Editing a minibinder against a bacterial CoA binding domain containing protein

Target, a bacterial CoA binding domain containing protein or one domain of it: MNEKETISYIINTSKNIAIFALSPDKTKASYRVAEFLQRKNYKIFPIYPKEEFILNEKVYRNLDQIEEKIDTLILFRKGEVALEILPKLVEKNIKNLWLQLGISNETAKEECKKLDINFIQNRCIMLEYPHFKTKEK

Starting minibinder, 70 residues: NVTVADIIAFLRQRRRELRAIARELRRHARAGNPELAQFVADQGRERREEARADFRELMRRYRESLAANQ

In silico complex, binder last:
């Protein structure tokens, strides 16, 4: 799939979305994007080192603590983390990795291709949503 | 330990990322979408703040590497 097809696939098929470094600060992009996704009926799984709840969802410290199947991980940290987290994505059978705007890692991109993980970088899912979300019949 | 090559790679990667945000900002500004352009600009500010913090930590580790050359 090309990038546009991958964006469309992730937006239209994801249900459970883990958000890495989801800040509890309402002025941060991670919070605003997560709030947007929640309003669009995605189930959000915040990953953050503090807080018990963010956006009325339980906060997890890492992916291992999430028992539910995760469709997509959204990353709000430096791109080096994308490469580091790939073994865990494979272990948990997470098929979509989305690096937010201003975050990229070309090595992680190539590794995701080998691992059959759909990979988007340097895009804001909130900004792409209205252009790619299909209407239901 | 942190090397000069690690520092150069860090700076090149951050420059690449910030250039990508600048391109998105210009795209939305040219399209006449000032609210979206502001949102992109805010994300750029957040990324710069994080990059500065990460750079301070990287340089701290680099100085420790120099002191530990025994």
């Amino acid at each position: 799939m090309n990038e546009k097809e991958t964006i469309s696939y992730i937006i239209n098929t994801s249900k459970n979305i883990a958000i890495f470094a989801l800040s509890p600060d309402k002025t941060k992009a991670s919070y605003r994007v997560a709030e947007f996704l929640q309003r669009k009926n995605y189930k959000i799984f915040p990953i953050y080192p503090k807080e018990e709840f963010i956006l009325n969802e339980k906060v997890y410290r890492n992916l291992d603590q999430i028992e539910e199947k995760i469709d997509t991980l959204i990353l709000f940290r430096k791109g080096e983390v994308a490469l580091e987290i790939l073994p865990k994505l494979v272990e948990k059978n997470i098929k979509n990795l989305w690096l937010q705007l201003g975050i990229s890692n070309e090595t992680a991109k190539e590794e995701c291709k080998k691992l059959d993980i759909n990979f988007i970088q340097n895009r804001c899912i909130m900004l792409e949503y209205p252009h790619f979300k299909t209407k239901e019949k | 330990n942190v090397t000069v090559a690690d520092i150069i790679a860090f700076l090149r990667q951050r420059r690449r990322e910030l250039r990508a945000i600048a391109r998105e900002l210009r795209r939305h500004a040219r399209a006449g979408n000032p609210e979206l352009a502001q949102f992109v600009a805010d994300q750029g500010r957040e990324r710069r703040e994080e990059a500065r913090a990460d750079f301070r930590e990287l340089m701290r580790r680099y100085r420790e590497s120099l002191a530990a050359n025994q």

In the starting model, two binder helices met a site made of target loops and helices. On helix 1, Gln13, Glu17, Ile21 and Glu24 followed the target loop from Leu101 to Ser104. On helix 2, Phe39 lay against target Arg32, Cys124, Met126 and Leu127, Gln43 and Glu46 met target Ala29, and Arg47 touched target Ile103. All structures and effects described here were computed, and none was measured in an experiment. Each trial was made on the running best, initially the starting design, and compared with it.

Trial 1, E24N+E50Q, lowered predicted affinity. Binder Glu24 and Glu50 had formed salt bridges with target Arg123 and Arg77, respectively. Asn24 still touched target Leu101 and Gln50 hydrogen-bonded to Arg77, but both bridges were gone, as was one from binder Asp54 to Arg77. The loss of charge pairing was a likely cause, though neither edit was tested alone.

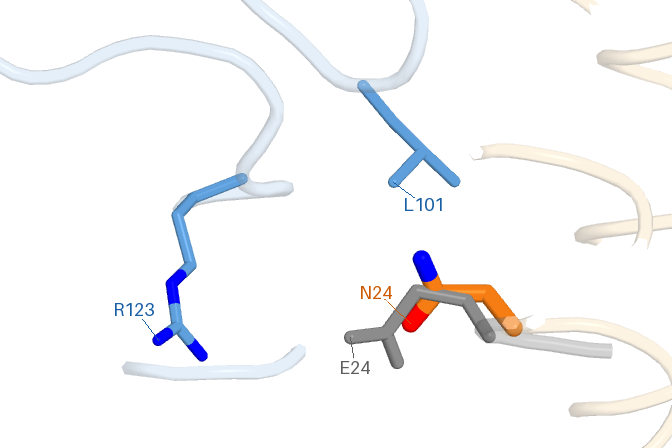
E24N beside target Leu101 and Arg123, with the old side chain in gray, the new one in orange and target residues in blue. Throughout, dashed lines are the polar contacts of just the one model drawn; a bond that most other predictions lack is treated as absent in the text.

In trial 2, E17H came out ahead in the prediction and became the running best. Glu17, on helix 1, had rested on target Gly102 and Ile103 and hydrogen-bonded to the backbone of Ser104. His17 lay against all three and formed hydrogen bonds with the Gly102 backbone and with Ser104. A ring that offers both a flat surface and hydrogen-bonding nitrogens seemed to suit this loop. Farther along the helix, binder Glu24 and His28 gained contact with target Leu127, while binder Arg14 lost its salt bridge to target Glu80.

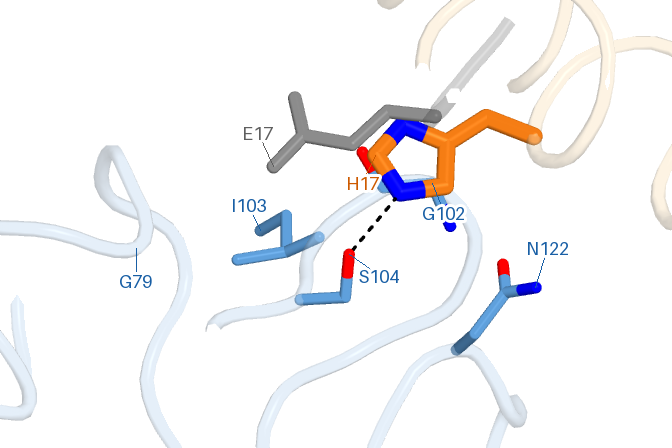
E17H with target Gly102, Ile103, Ser104 and Asn122.

Trial 3 tried A5E+H28Q+M59I, and predicted affinity was lower. Binder positions 5 and 59 had no lasting contact with the target before or after. His28, on helix 1, had leaned on target Leu127, which Gln28 only grazed. Poorer cover of that leucine may have contributed, but indirect effects of the other two edits could not be excluded.

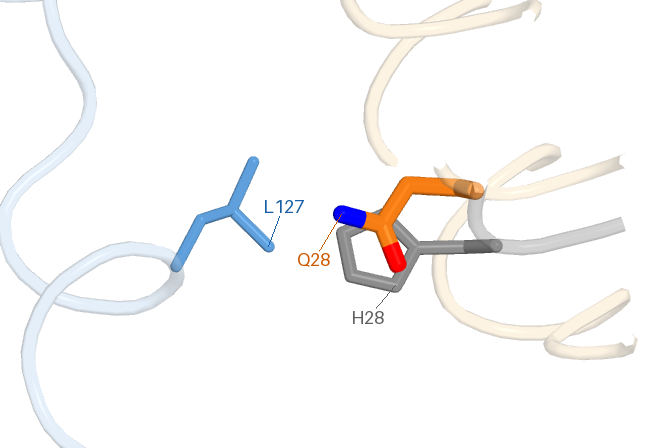
H28Q next to target Leu127.

Trial 4, E24P+E46A+D54T, fell far behind in the prediction. The variant could not be placed reliably on the target, so there were no new contacts to read. Proline at binder position 24 may have disturbed helix 1 where it met target Leu127. Alanine at 46 also lacked the carboxylate that could hydrogen-bond to the backbone of target Ala29, whereas binder Asp54 had only brushed target Lys78.

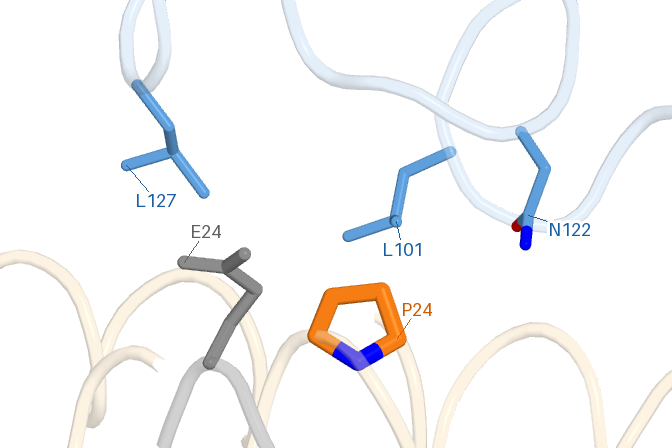
E24P with target Leu101, Asn122 and Leu127.

With H17S+R27L in trial 5, predicted affinity went down. Binder Ser17 kept the hydrogen bond to the target Gly102 backbone but lost histidine's contacts with Ile103 and Ser104. Binder Arg27 had hydrogen-bonded to target His131, and Leu27 found no regular partner. Serine was probably too small to span the loop, although either loss could have accounted for the result.

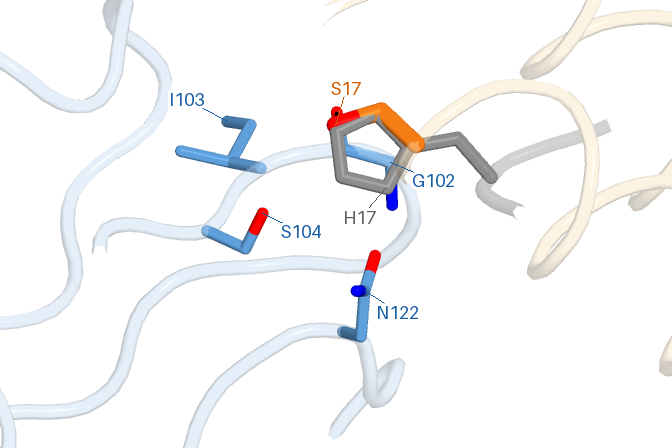
H17S beside target Gly102, Ile103, Ser104 and Asn122.

Trial 6 made the single edit R47H, which came out behind in the prediction. From helix 2, Arg47 had reached the backbone of target Leu101 with a hydrogen bond while touching Gly102. His47 kept only the Gly102 contact. In this design, the length of arginine apparently helped by bringing a donor within reach of the loop backbone.

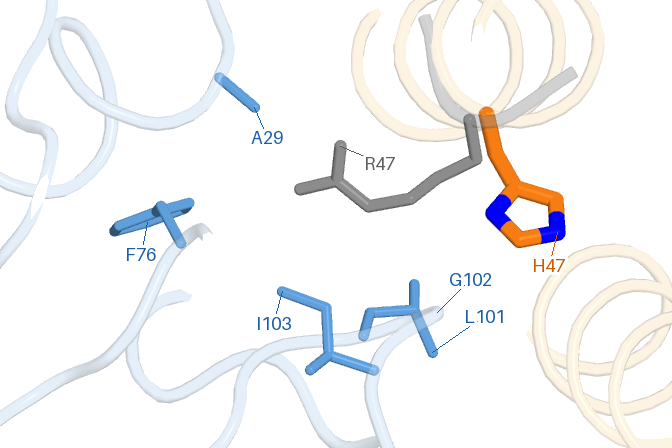
R47H with target Phe76, Leu101, Gly102 and Ile103.

Trial 7, F39A, gave much lower predicted affinity. In the running best, Phe39 on helix 2 sat among target Ala29, Arg32, Val33, Cys124 and Met126. Alanine made only glancing contact with Arg32 and Met126, and binder Arg47 also lost its hydrogen bond to target Leu101. Because this was a lone edit, it pointed to the ring as an anchor, probably filling a largely nonpolar pocket that a methyl group left empty.

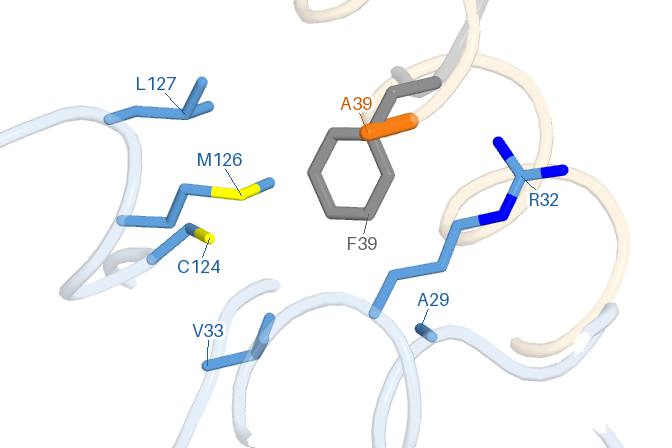
F39A among target Ala29, Arg32, Val33, Cys124 and Met126.

In trial 8, Q13R+L18R+R30E raised predicted affinity, and all three helix 1 edits were carried forward. Binder Gln13 had hydrogen-bonded to target Ser104, which Arg13 scarcely reached. Positions 18 and 30 made no persistent target contact in either form. The contacts did not explain the gain, and no single edit could be credited.

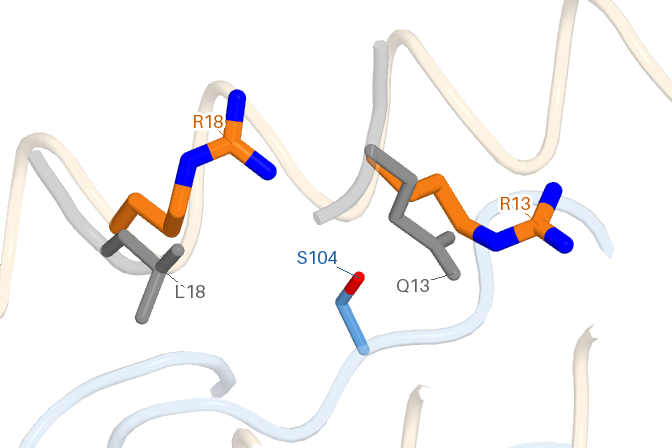
Q13R and L18R, shown with target Ser104.

Trial 9, H17E+A20G+R47H, left predicted affinity about unchanged and was not kept. Binder Glu17 touched target Gly102, Ser104 and Asn122 and hydrogen-bonded to Ser104, including its backbone. Position 20 remained at the fringe of the interface, and His47 again lacked the hydrogen bond to target Leu101. Since Glu17 and His47 had each been the weaker option in earlier predictions, the tie suggested that effects depended on the surrounding sequence. The contacts gave no clear reason.

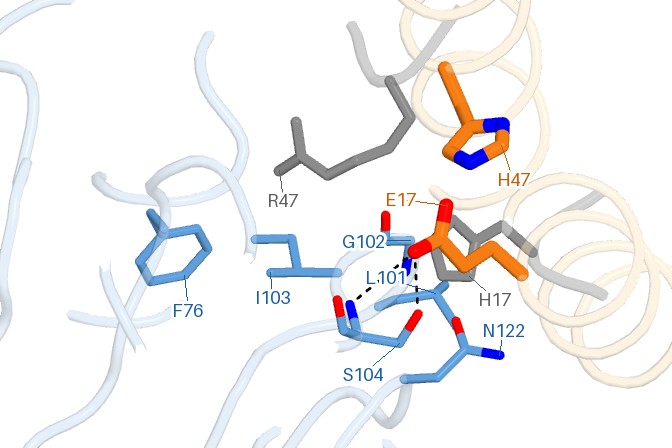
H17E and R47H around target Leu101, Gly102, Ile103, Ser104 and Asn122.

A20G+E46R, in trial 10, came out far behind in the prediction, with no dependable placement of the binder. Ala20 had made little contact, and glycine there had been part of the previous tie. Suspicion therefore fell mainly on binder position 46, where glutamate had touched target Lys28 and hydrogen-bonded to the Ala29 backbone. Arginine would remove that acceptor and put a positive charge near the lysine, though the edit was not isolated.

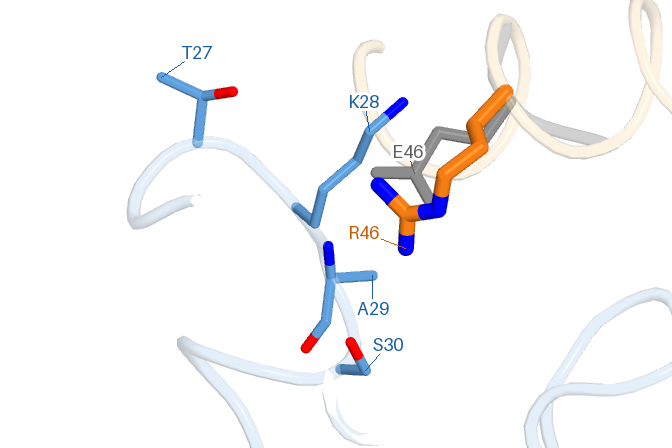
E46R, with the variant laid onto the earlier design's pose, near target Thr27, Lys28, Ala29 and Ser30.

Trial 11 combined H28I+L36D+V40M, and predicted affinity dropped sharply. Binder Ile28 kept the contact with target Leu127, and Met40 reached Leu101 and Leu127 more fully than valine had. Asp36, like the leucine before it, only skimmed target Met126 and Leu127, but a charge beside those nonpolar side chains may have been costly. Binder Arg47 also lost its hydrogen bond to target Leu101. New salt bridges elsewhere, to target Arg32 and Lys78, did not rescue the variant.

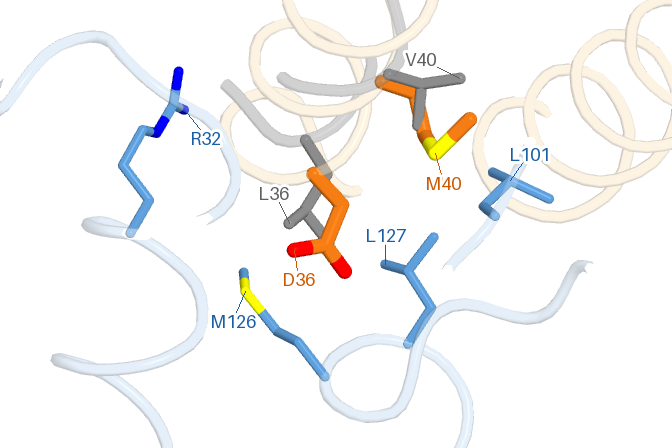
V40M and L36D with target Arg32, Leu101, Met126 and Leu127.

Trial 12, Q43L+R47E, was roughly level in the prediction, so the running best stayed. On helix 2, Leu43 lay against target Ala29 and Leu101 just as glutamine had. Glu47 gave up the hydrogen bond to Leu101 and hardly met Gly102. Either a more nonpolar residue at 43 offset that loss, or the arginine mattered less here than trial 6 had implied.

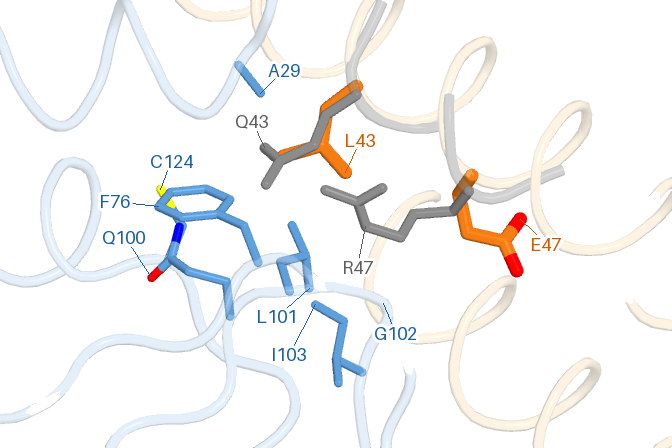
Q43L and R47E with target Ala29, Leu101, Gly102 and Ile103.

In trial 13, A20R+Q43M gave higher predicted affinity and became the running best. Where Ala20 had hardly reached the target from helix 1, Arg20 extended along Leu101, Asn122 and Arg123 and hydrogen-bonded to the Asn122 backbone, despite the nearby positive charge of Arg123. Binder Met43 kept the contacts with target Ala29 and Leu101 using a less polar side chain, and binder Asp42 gained a salt bridge to target Arg32. The added reach at 20 was the more visible change, but both edits may have helped.

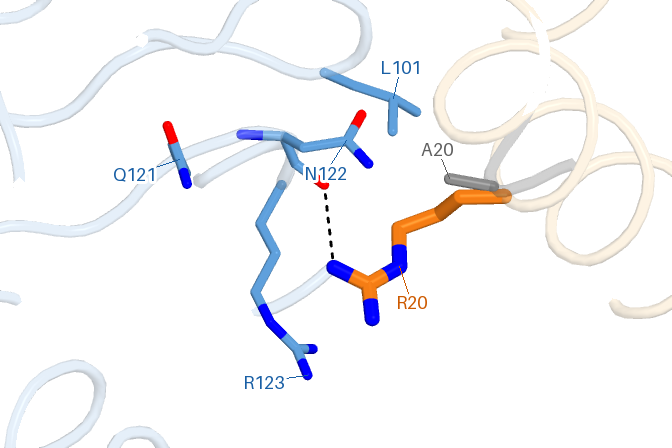
A20R beside target Leu101, Gln121, Asn122 and Arg123.

Trial 14, L36F+E46D+R47Y, ended far behind in the prediction, and the modelled complex was too uncertain to interpret. These helix 2 edits replaced both Glu46 and Arg47, which had hydrogen-bonded to the backbones of target Ala29 and Leu101, respectively. They also added bulk near target Met126 and Leu127. Disturbing both backbone contacts at once was a plausible cause.

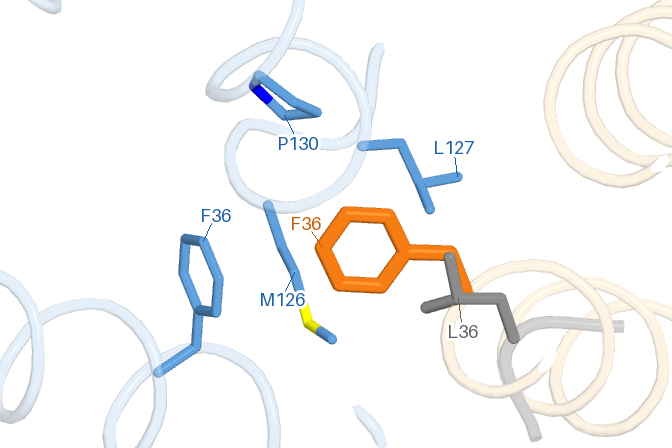
The binder's L36F with the target's own Phe36, Met126, Leu127 and Pro130.

For R20L+L36V in trial 15, predicted affinity was much lower. Binder Leu20 touched only target Asn122, losing arginine's backbone hydrogen bond and its contacts with Leu101 and Arg123. Val36 remained marginal, beside target Leu127, and binder Glu24 moved off that leucine. The losses at 20 offered the readiest explanation, although a cost from valine, which favors helices less than leucine does, was also possible.

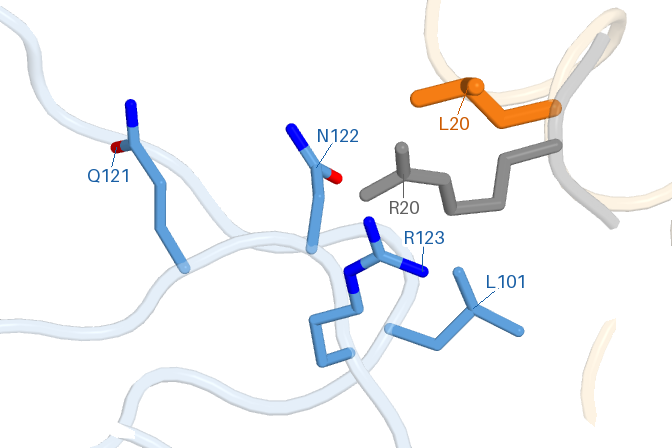
R20L with target Leu101, Gln121, Asn122 and Arg123.

Trial 16 introduced H17L+R20Y and came out well behind in the prediction, a large loss. Binder Leu17 touched target Leu101 and Gly102 but could not make histidine's hydrogen bonds. Tyr20 traded the bond to target Asn122 for new ones to Glu128 and the Cys124 backbone. Meanwhile, helix 2 lost contacts between Phe39 and target Val33, Met43 and target Ala29, and Glu46 and target Lys28. The new bonds may have come at the expense of the binder's overall seating.

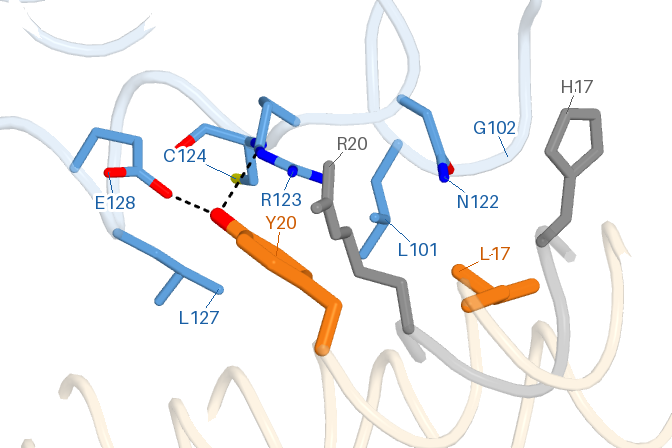
R20Y and H17L with target Leu101, Gly102, Arg123, Cys124 and Glu128.

In trial 17, F39I lowered predicted affinity. Binder Ile39 held on to target Arg32 and Met126 but no longer reached Ala29, Val33 or Cys124. The drop was milder than alanine had caused in an earlier running best, consistent with a medium-sized nonpolar side chain filling part of the space that the ring occupied.

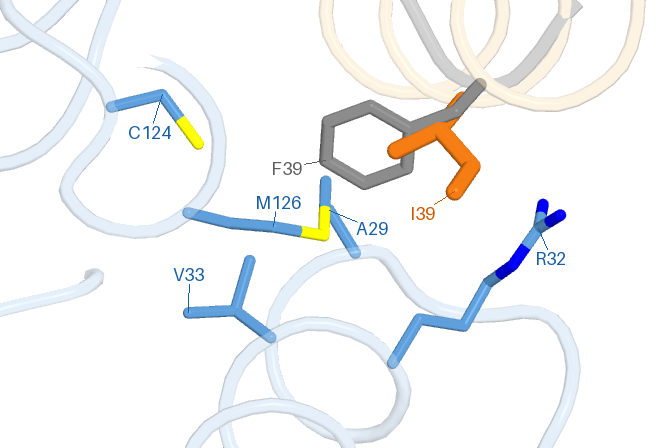
F39I among target Ala29, Arg32, Val33, Cys124 and Met126.

Trial 18, E46D, came out behind in the prediction. Binder Glu46 had lain against target Lys28 and Ala29 and hydrogen-bonded to the Ala29 backbone. Aspartate, one methylene shorter, exchanged those contacts for a salt bridge with Lys28. Since the charge was unchanged, the result suggested that reaching the backbone mattered more than pairing with the lysine.

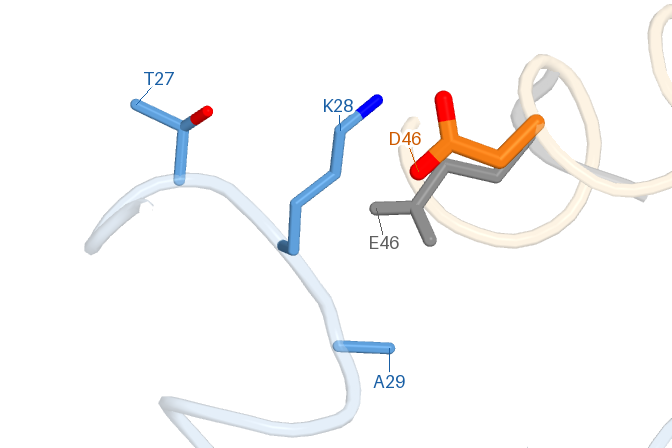
E46D beside target Thr27, Lys28 and Ala29.

With F39L+E46S in trial 19, predicted affinity fell steeply. Binder Leu39 retained target Ala29, Arg32 and Met126 but missed Val33 and Cys124, while Ser46 had no stable contact. The shares of the two edits could not be separated, but the outcome agreed with the single edits at both positions, where smaller side chains had fared worse.

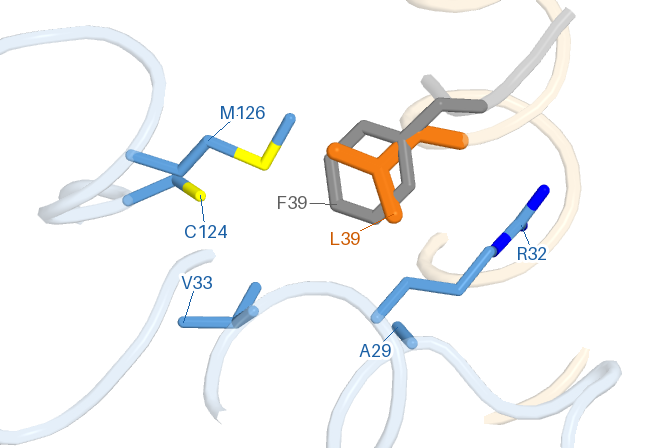
F39L with target Ala29, Arg32, Val33, Cys124 and Met126.

The best design overall came from trial 13. It carried Q13R+E17H+L18R+A20R+R30E+Q43M, had a confidently modelled interface, and stood far ahead of the start in the prediction.

Final sequence: NVTVADIIAFLRRRRRHRRRIARELRRHAEAGNPELAQFVADMGRERREEARADFRELMRRYRESLAANQ

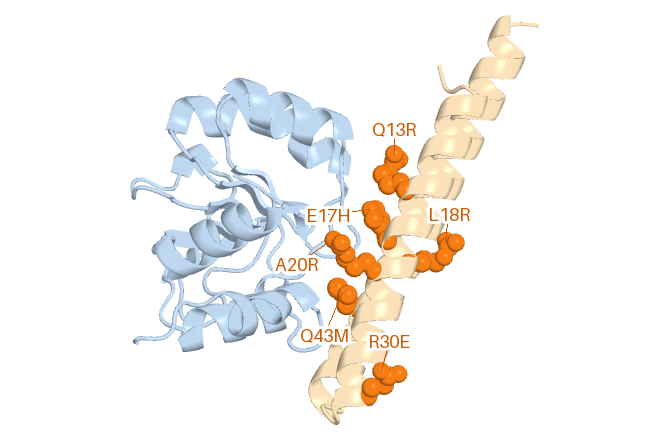
The whole final complex, with the target in pale blue, the binder in pale orange and side chains that differ from the start as orange spheres.

On binder helix 2, the predictions favored phenylalanine at 39, reaching target Val33 and Cys124, and glutamate at 46, long enough to hydrogen-bond to the target Ala29 backbone. Single edits supported both. Arginine at 47, bonded to the target Leu101 backbone, was preferred to histidine in a direct comparison, although two combinations replaced it without a net predicted cost. Position 43 accommodated glutamine, leucine or methionine against target Ala29 and Leu101.

On helix 1, the predictions favored side chains that could both lie against the target's loops and hydrogen-bond to them. These were histidine at 17, along target Gly102 to Ser104, and arginine at 20, beside target Asn122, the latter supported only by combined edits. Binder Ile21 covered target Leu101, Glu24 and His28 covered target Leu127, and Arg16 and Asp42 formed salt bridges with target Glu106 and Arg32, respectively.

The clearest changes to avoid were a smaller side chain at binder position 39 and a shorter one at 46. With less certainty, because they came alongside other edits, the predictions also disfavored a positive charge at 46, leucine at 17 or 20, proline at 24, and an acid at 36 beside target Met126 and Leu127.